The nanobody in this run covered a mostly helical surface of the UPF0342 protein KMP11_01840 from Gemella: a patch of aromatic and aliphatic side chains, bordered by glutamines, with aspartates at one end. CDR3 made most of the starting contacts.

Target sequence: MTNLYDKANELERALRADENYKTVEGAFEAVKENAESDKLYKEFISVQEEFMTLMNKGEQPSEEKTTKFQELQAKLLADEKVNNLIQAQQRLQITLDDINKIIYKPLEELFNKYEK

Starting nanobody: QVQLVESGGGLVQTGGSLRLSCAASGRTSSLYAMGWFRQAPGKEREFVSSIDLSSGSTFYANSVKGRFTISRDNAKNTVYLQMNSLKAEDTAVYYCAAKSGGSNLYIFELLYQYWGQGTQVTVSS

Folding the sequences together gives this model.
Amino acid sequence: MTNLYDKANELERALRADENYKTVEGAFEAVKENAESDKLYKEFISVQEEFMTLMNKGEQPSEEKTTKFQELQAKLLADEKVNNLIQAQQRLQITLDDINKIIYKPLEELFNKYEK
Amino acid sequence: QVQLVESGGGLVQTGGSLRLSCAASGRTSSLYAMGWFRQAPGKEREFVSSIDLSSGSTFYANSVKGRFTISRDNAKNTVYLQMNSLKAEDTAVYYCAAKSGGSNLYIFELLYQYWGQGTQVTVSS
Repeated sequence: MTNLYDKANELERALRADENYKTVEGAFEAVKENAESDKLYKEFISVQEEFMTLMNKGEQPSEEKTTKFQELQAKLLADEKVNNLIQAQQRLQITLDDINKIIYKPLEELFNKYEK
Repeated sequence: QVQLVESGGGLVQTGGSLRLSCAASGRTSSLYAMGWFRQAPGKEREFVSSIDLSSGSTFYANSVKGRFTISRDNAKNTVYLQMNSLKAEDTAVYYCAAKSGGSNLYIFELLYQYWGQGTQVTVSS
């Protein structure tokens, strides 16, 4: 007898075996092994959190903050390990977005019928 | 996949205006943001403007604030860049870009997955 949680566990196992997921794992290891790359990636995480906080408050970054963020991006692009990790994460995110769309499709169909 | 097609580039005098368009097609329902980047000859590509396709929040590079306006037409899956008070420094190839999911850092080009072919903007005196 099949239930949603059994299928969810099957999906988790499939994701762990996914080539995009494995690429992200390897890229994380490469970053953690290099002190300069590790420090830079942690700075990127901090900037993401700062930007998200601004967005949640409905605020825009100041001109000074915008300059600081763009300087960080230049460093990210120049660090091969960090750049590879971020690019791998973006590819995996596309897969996760596709899966999420499939999962939510029945609810989207219900809302579409309700609004008509 | 997503295809992006830019239009509206051209030659304009200093102080003039241009309006760029970027039409998105394909799997556009997965797009989270769209934006504009530019590359002048011999320079690195730089951020110009971006828009969150859900909230409508807009972001601008310091060099274009007050002169450029990004907007969207969700029905046409199109974003626009209204460029006013153009300067010689604005001469560049302008690229439309789009991103799905992930980080909300809409000003970082490395987070955009889809790119147009670019349209030339030339500002002459």

All structures and outcomes here were computed, and none was measured in a lab. Numbering is sequential along each chain, rather than by antibody convention. Every swap was in the binder and was compared with the parent, the best design up to that point.

## Round 1

S54K left predicted binding about the same. This CDR2 position had no steady contact with the target as either serine or lysine, and the starting design remained the parent.

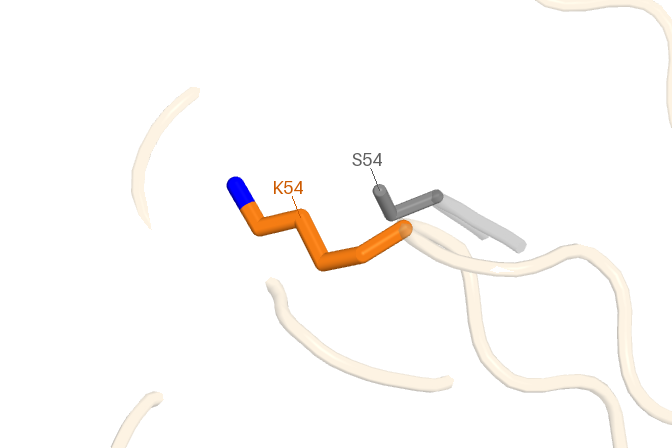
The S54K site, with no target residue near enough to draw; close-ups show old side chains in gray, new ones in orange and target residues in blue. Dashes in these pictures mark polar contacts in a single prediction; some don't hold up in repeat predictions, and the text doesn't count them.

## Round 2

Once S29N/Y106R was made, the predicted interaction weakened. CDR1 position 29 only grazed target K101 before and after. In CDR3, Y106 had rested against target M55, whereas arginine merely brushed it and F51. A charge probably suited this greasy spot poorly, though neither swap was tested alone.

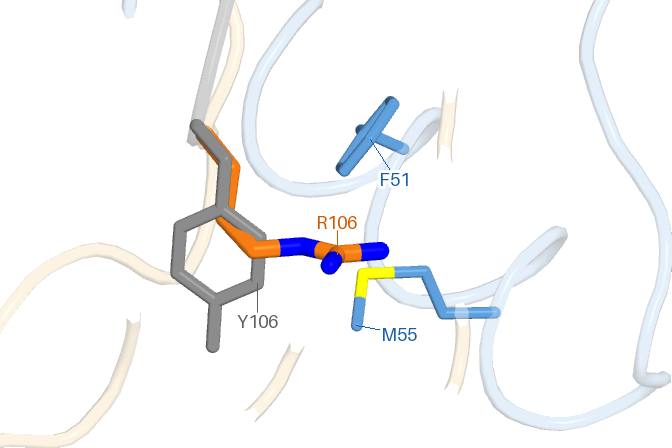
Y106R beside target F51 and M55.

## Round 3

Q113R made a weaker predicted binder. This CDR3 glutamine had hydrogen-bonded to target Q90 and leaned on I94. Arginine kept only the I94 contact, so the missing bond was a likely cost.

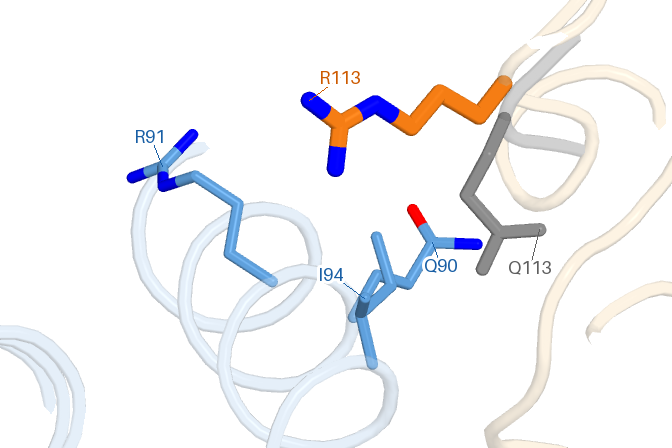
Q113R with target Q90, R91 and I94.

## Round 4

With L105A, the modelled hold tightened, and this became the parent. The CDR3 leucine had touched target F44, V47 and F51. Alanine kept only F51, but the binder's F108 now reached V47. Trimming one side chain may have let another settle further into the hydrophobic patch.

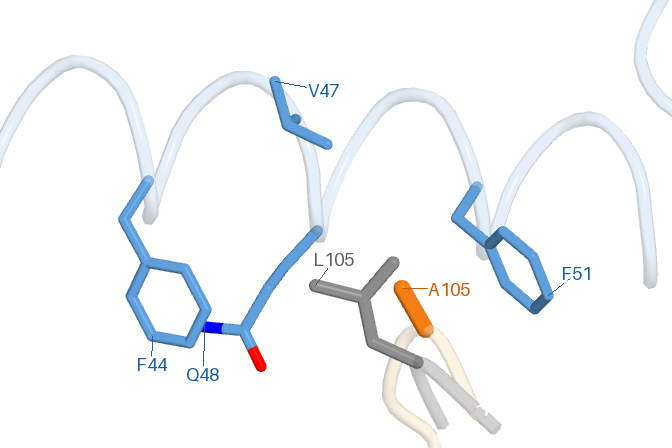
L105A among target F44, V47, Q48 and F51.

## Round 5

Once F59N/A105S was made, the predicted interaction suffered. In CDR2, F59 had covered target F51, M55, Q60 and P61, while asparagine offered just a hydrogen bond to Q60. Serine at 105 still touched target F51. Losing the ring's broad nonpolar cover was the likelier cause.

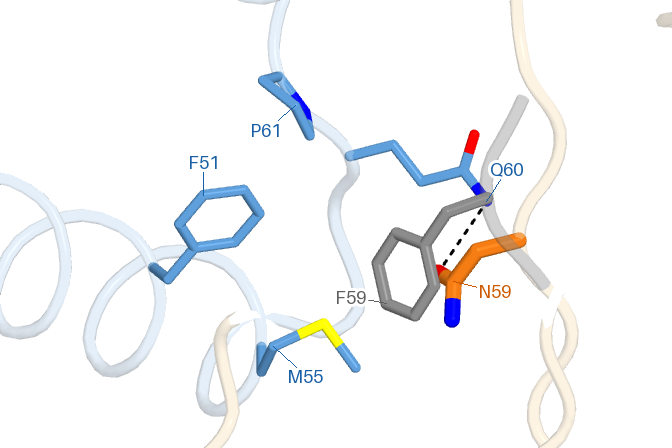
F59N with target F51, M55, Q60 and P61.

## Round 6

K99E/S100R gave a stronger predicted binder and was carried forward. Neither residue at CDR3 position 99 steadily touched the target. S100 had hydrogen-bonded to target D97; arginine instead lay against I94 and formed a salt bridge with D98, which the binder's R27 let go. The binder's Y32 also picked up D97. A positive charge plausibly suited this acidic end, but the credit belonged to the pair.

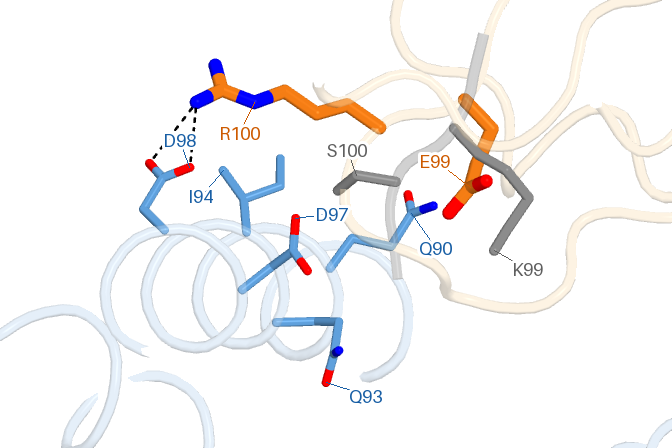
K99E/S100R near target Q90, Q93, I94, D97 and D98.

## Round 7

With F108Y/L111Y, the modelled hold became far looser. In CDR3, F108 had nestled among target F44, V47, F51, L72, Q73 and L76. Tyrosine lost V47, F51 and L72, shifting toward F69 and bonding to its backbone. Y111 kept the leucine's Q90 contacts and added target F44 and I86. The hydroxyl at 108 or the bulk at 111 may have disturbed a close fit.

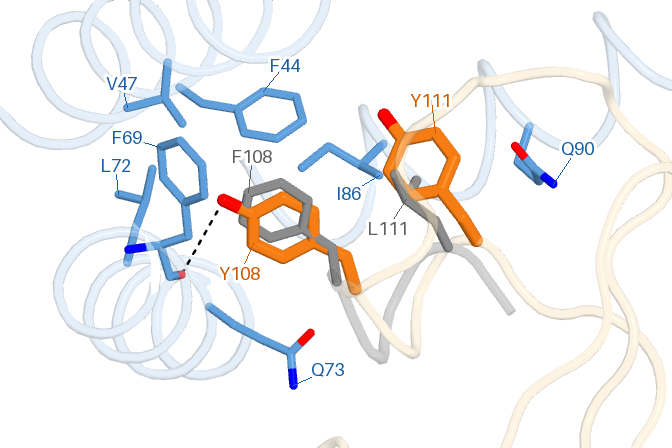
F108Y/L111Y with target F44, V47, F69, L72, Q73, I86 and Q90.

## Round 8

Once Y32A/L53V was made, the predicted interaction strengthened, giving a new parent. Alanine gave up the CDR1 tyrosine's hydrogen bond and packing with target D97, and CDR2 position 53 stayed out of contact. The binder's S30 now bonded to D97, and its E99 to target Q90 and Q93. Smaller side chains perhaps let the loops resettle into this polar network.

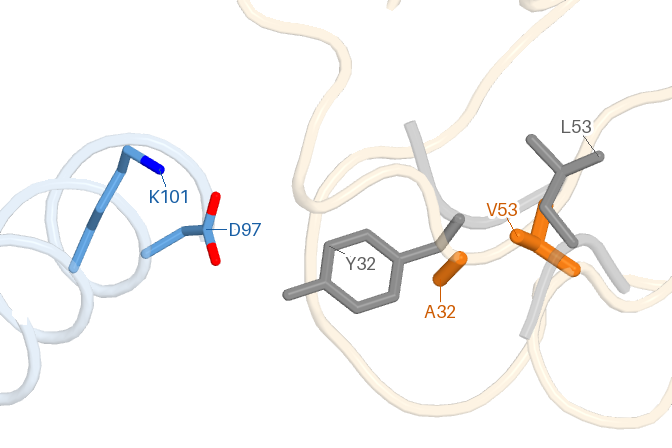
Y32A/L53V near target D97 and K101.

## Round 9

Y114I left a far weaker predicted binder. This CDR3 tyrosine had rested on target I94, and isoleucine made no steady contact. The binder's S30 lost target D97, and its E99 and R100 lost Q93, suggesting that the tyrosine also braced the polar network.

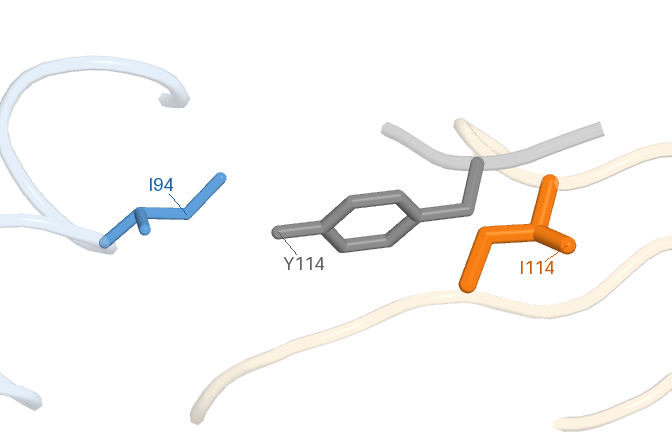
Y114I beside target I94.

## Round 10

With Y106F/Y114K, the modelled hold loosened greatly. Phenylalanine preserved position 106's contact with target F51, but lysine at 114 lost target I94, and the binder's S30 and E99 lost their hydrogen bonds. The echo of round 9 pointed toward position 114 without clearing 106.

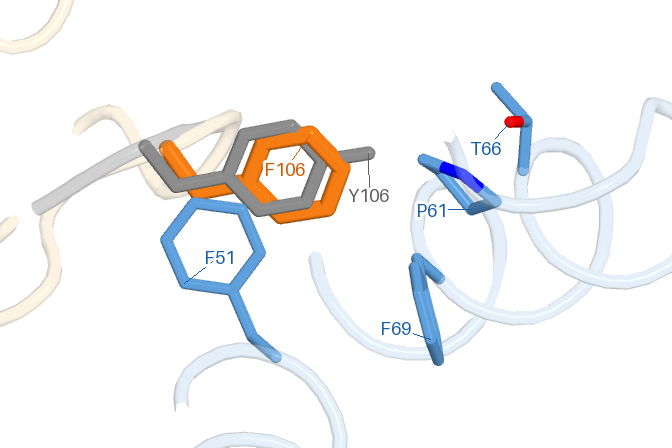
Y106F with target F51, P61, T66 and F69.

## Round 11

Once T58Q was made, the predicted interaction stayed about the same, and the parent was kept. This CDR2 residue bonded to target Q60 through its backbone, which glutamine could presumably do as well as threonine.

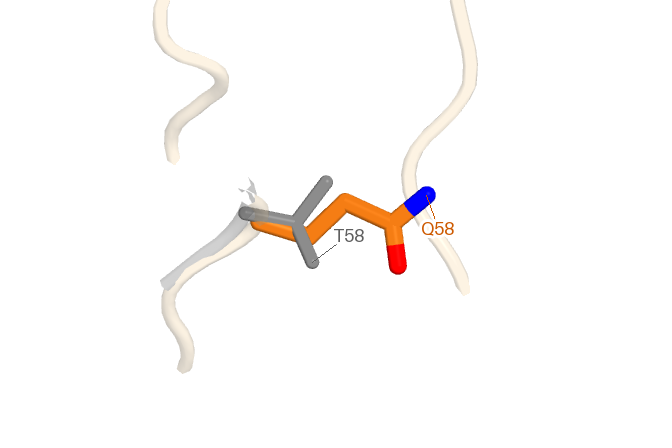
The T58Q site, with no target residue near enough to draw.

## Round 12

I107R/L110E made a far weaker predicted binder. In CDR3, I107 had lain against target F69 and Q70, and L110 against L76, L77, N83, I86 and Q87. The variant could not be placed reliably, so its contacts were unknown. Burying charges at these largely nonpolar sites would probably be costly.

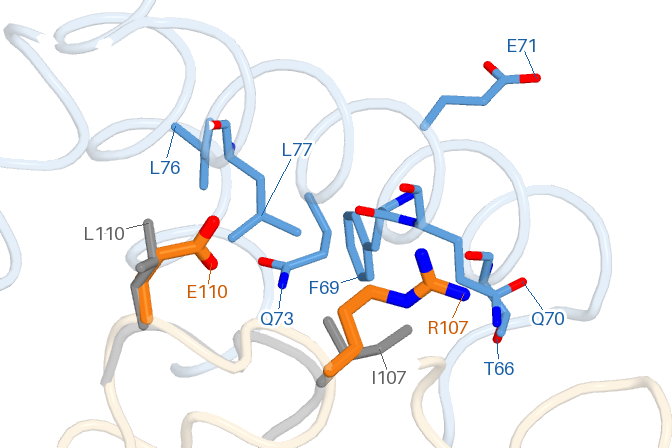
I107R/L110E laid onto the parent's pose, near target F69, Q70, Q73, L76 and L77.

## Round 13

With Y106F/L111S, the modelled hold was much looser. The ring at 106 moved from target F51 to M55. L111 had contacted target F44, I86 and Q90, but serine only skimmed F44 and Q90 and lost the backbone bond to Q90. It was probably too small for the space, though the ring's shift could also have mattered.

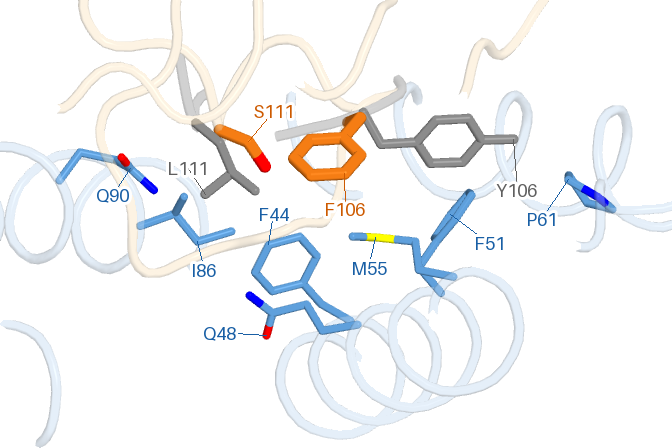
Y106F/L111S with target F44, F51, M55, I86 and Q90.

## Round 14

Once G101R/Y106K was made, the predicted interaction was badly undermined. Where the CDR3 glycine had hardly reached the target, arginine lay along Q93 and formed a salt bridge with D97. However, lysine at 106 lost target F51, and the binder's S30 lost D97. The new bridge apparently could not offset such losses.

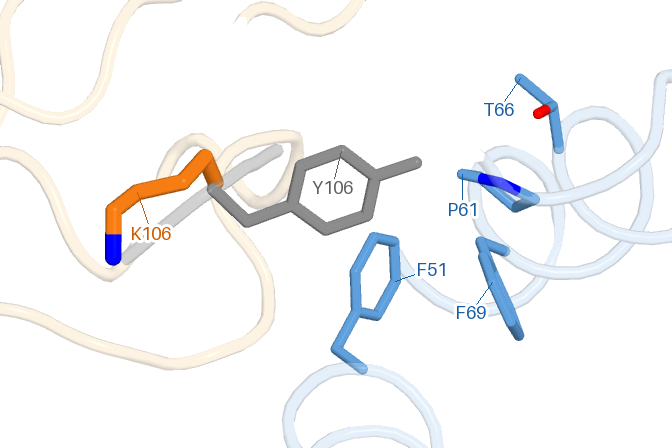
Y106K with target F51, P61, T66 and F69.

## Round 15

R100S/S103Y gave a weaker predicted binder. At CDR3 position 103, previously out of contact, tyrosine bonded to target Y41 and Q89 and touched F44 and Q48. Serine at 100 replaced salt bridges to target D97 and D98 with a hydrogen bond to D97, and the binder's S30 and E99 bonds vanished. Those losses seemingly outweighed the added surface.

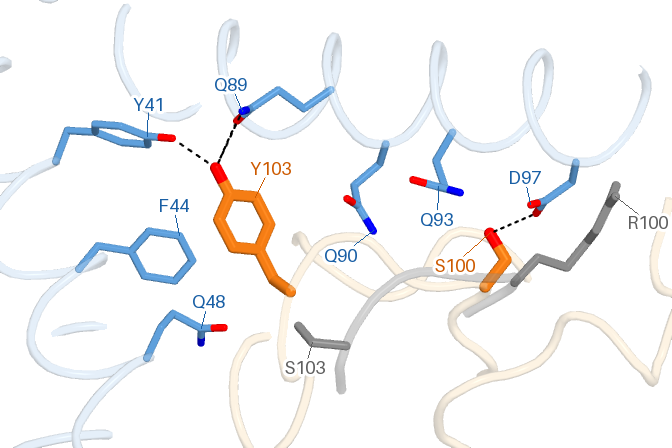
R100S/S103Y with target Y41, F44, Q48, Q89 and D97.

## Round 16

With G101Q/I107V, the modelled hold slackened sharply. Like glycine, glutamine scarcely met target Q93 and D97, and valine kept the isoleucine's contacts with target F69 and Q70. The binder's S30 and E99 bonds disappeared again, but the contacts at the swapped positions did not explain the drop.

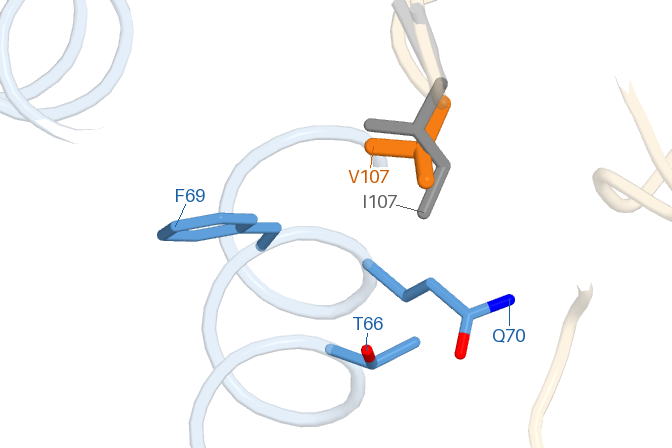
I107V with target T66, F69 and Q70.

## Round 17

Once Q113R was made in the current parent, the predicted interaction was greatly weakened. Glutamine had bonded to the backbone of target Q90 and touched Q90 and I94. Arginine lost these contacts and sat near target R91, so repulsion may have compounded the lost bond seen in round 3.

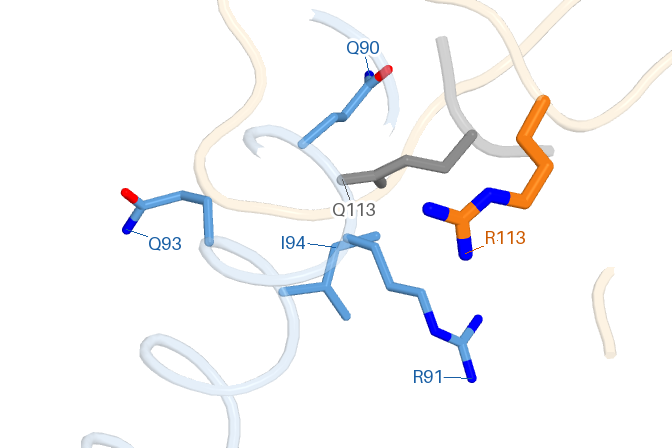
Q113R with target Q90, R91, Q93 and I94.

## Round 18

L110N/Y114F left a far weaker predicted binder. Asparagine traded the leucine's broad contact around target L76, L77 and I86 for a hydrogen bond to N83. Phenylalanine at 114 lost target I94, so even an aromatic replacement did not preserve that contact here. Either loss could have contributed.

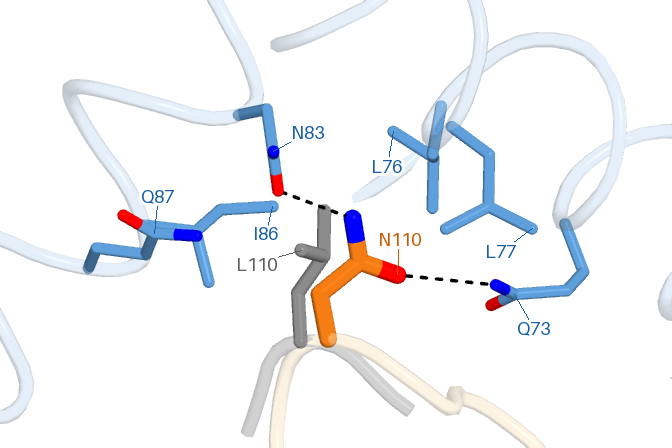
L110N among target Q73, L76, L77, N83, I86 and Q87.

## What this target wants

The best design came from round 8 and carried Y32A/L53V/K99E/S100R/L105A. It was predicted to bind far better than the start, with a confidently modelled interface.

Final nanobody: QVQLVESGGGLVQTGGSLRLSCAASGRTSSLAAMGWFRQAPGKEREFVSSIDVSSGSTFYANSVKGRFTISRDNAKNTVYLQMNSLKAEDTAVYYCAAERGGSNAYIFELLYQYWGQGTQVTVSS

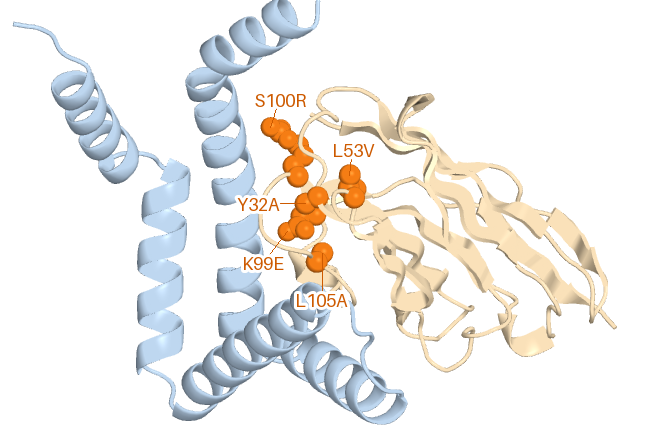
The final complex, with the target pale blue, the binder pale orange and side chains changed from the start as orange spheres.

The predictions favored a hydrophobic core on the binder: rings at F59 and Y106 against target F51, F108 between target F44 and L76, and aliphatic I107, L110 and L111 around them, with a small alanine at 105. Much of this evidence came from paired swaps.

Toward the acidic end, they favored R100 facing target D97 and D98, with S30 and E99 supplying hydrogen bonds that disappeared in many of the weaker variants. Single swaps supported keeping neutral Q113 beside target Q90 and Y114 against target I94, while positions 54 and 58 tolerated the changes tried.

They argued against charged or small polar replacements in the core, extra bulk at 108 and 111 together, a positive charge near target R91, and new contacts gained at the expense of the existing polar network.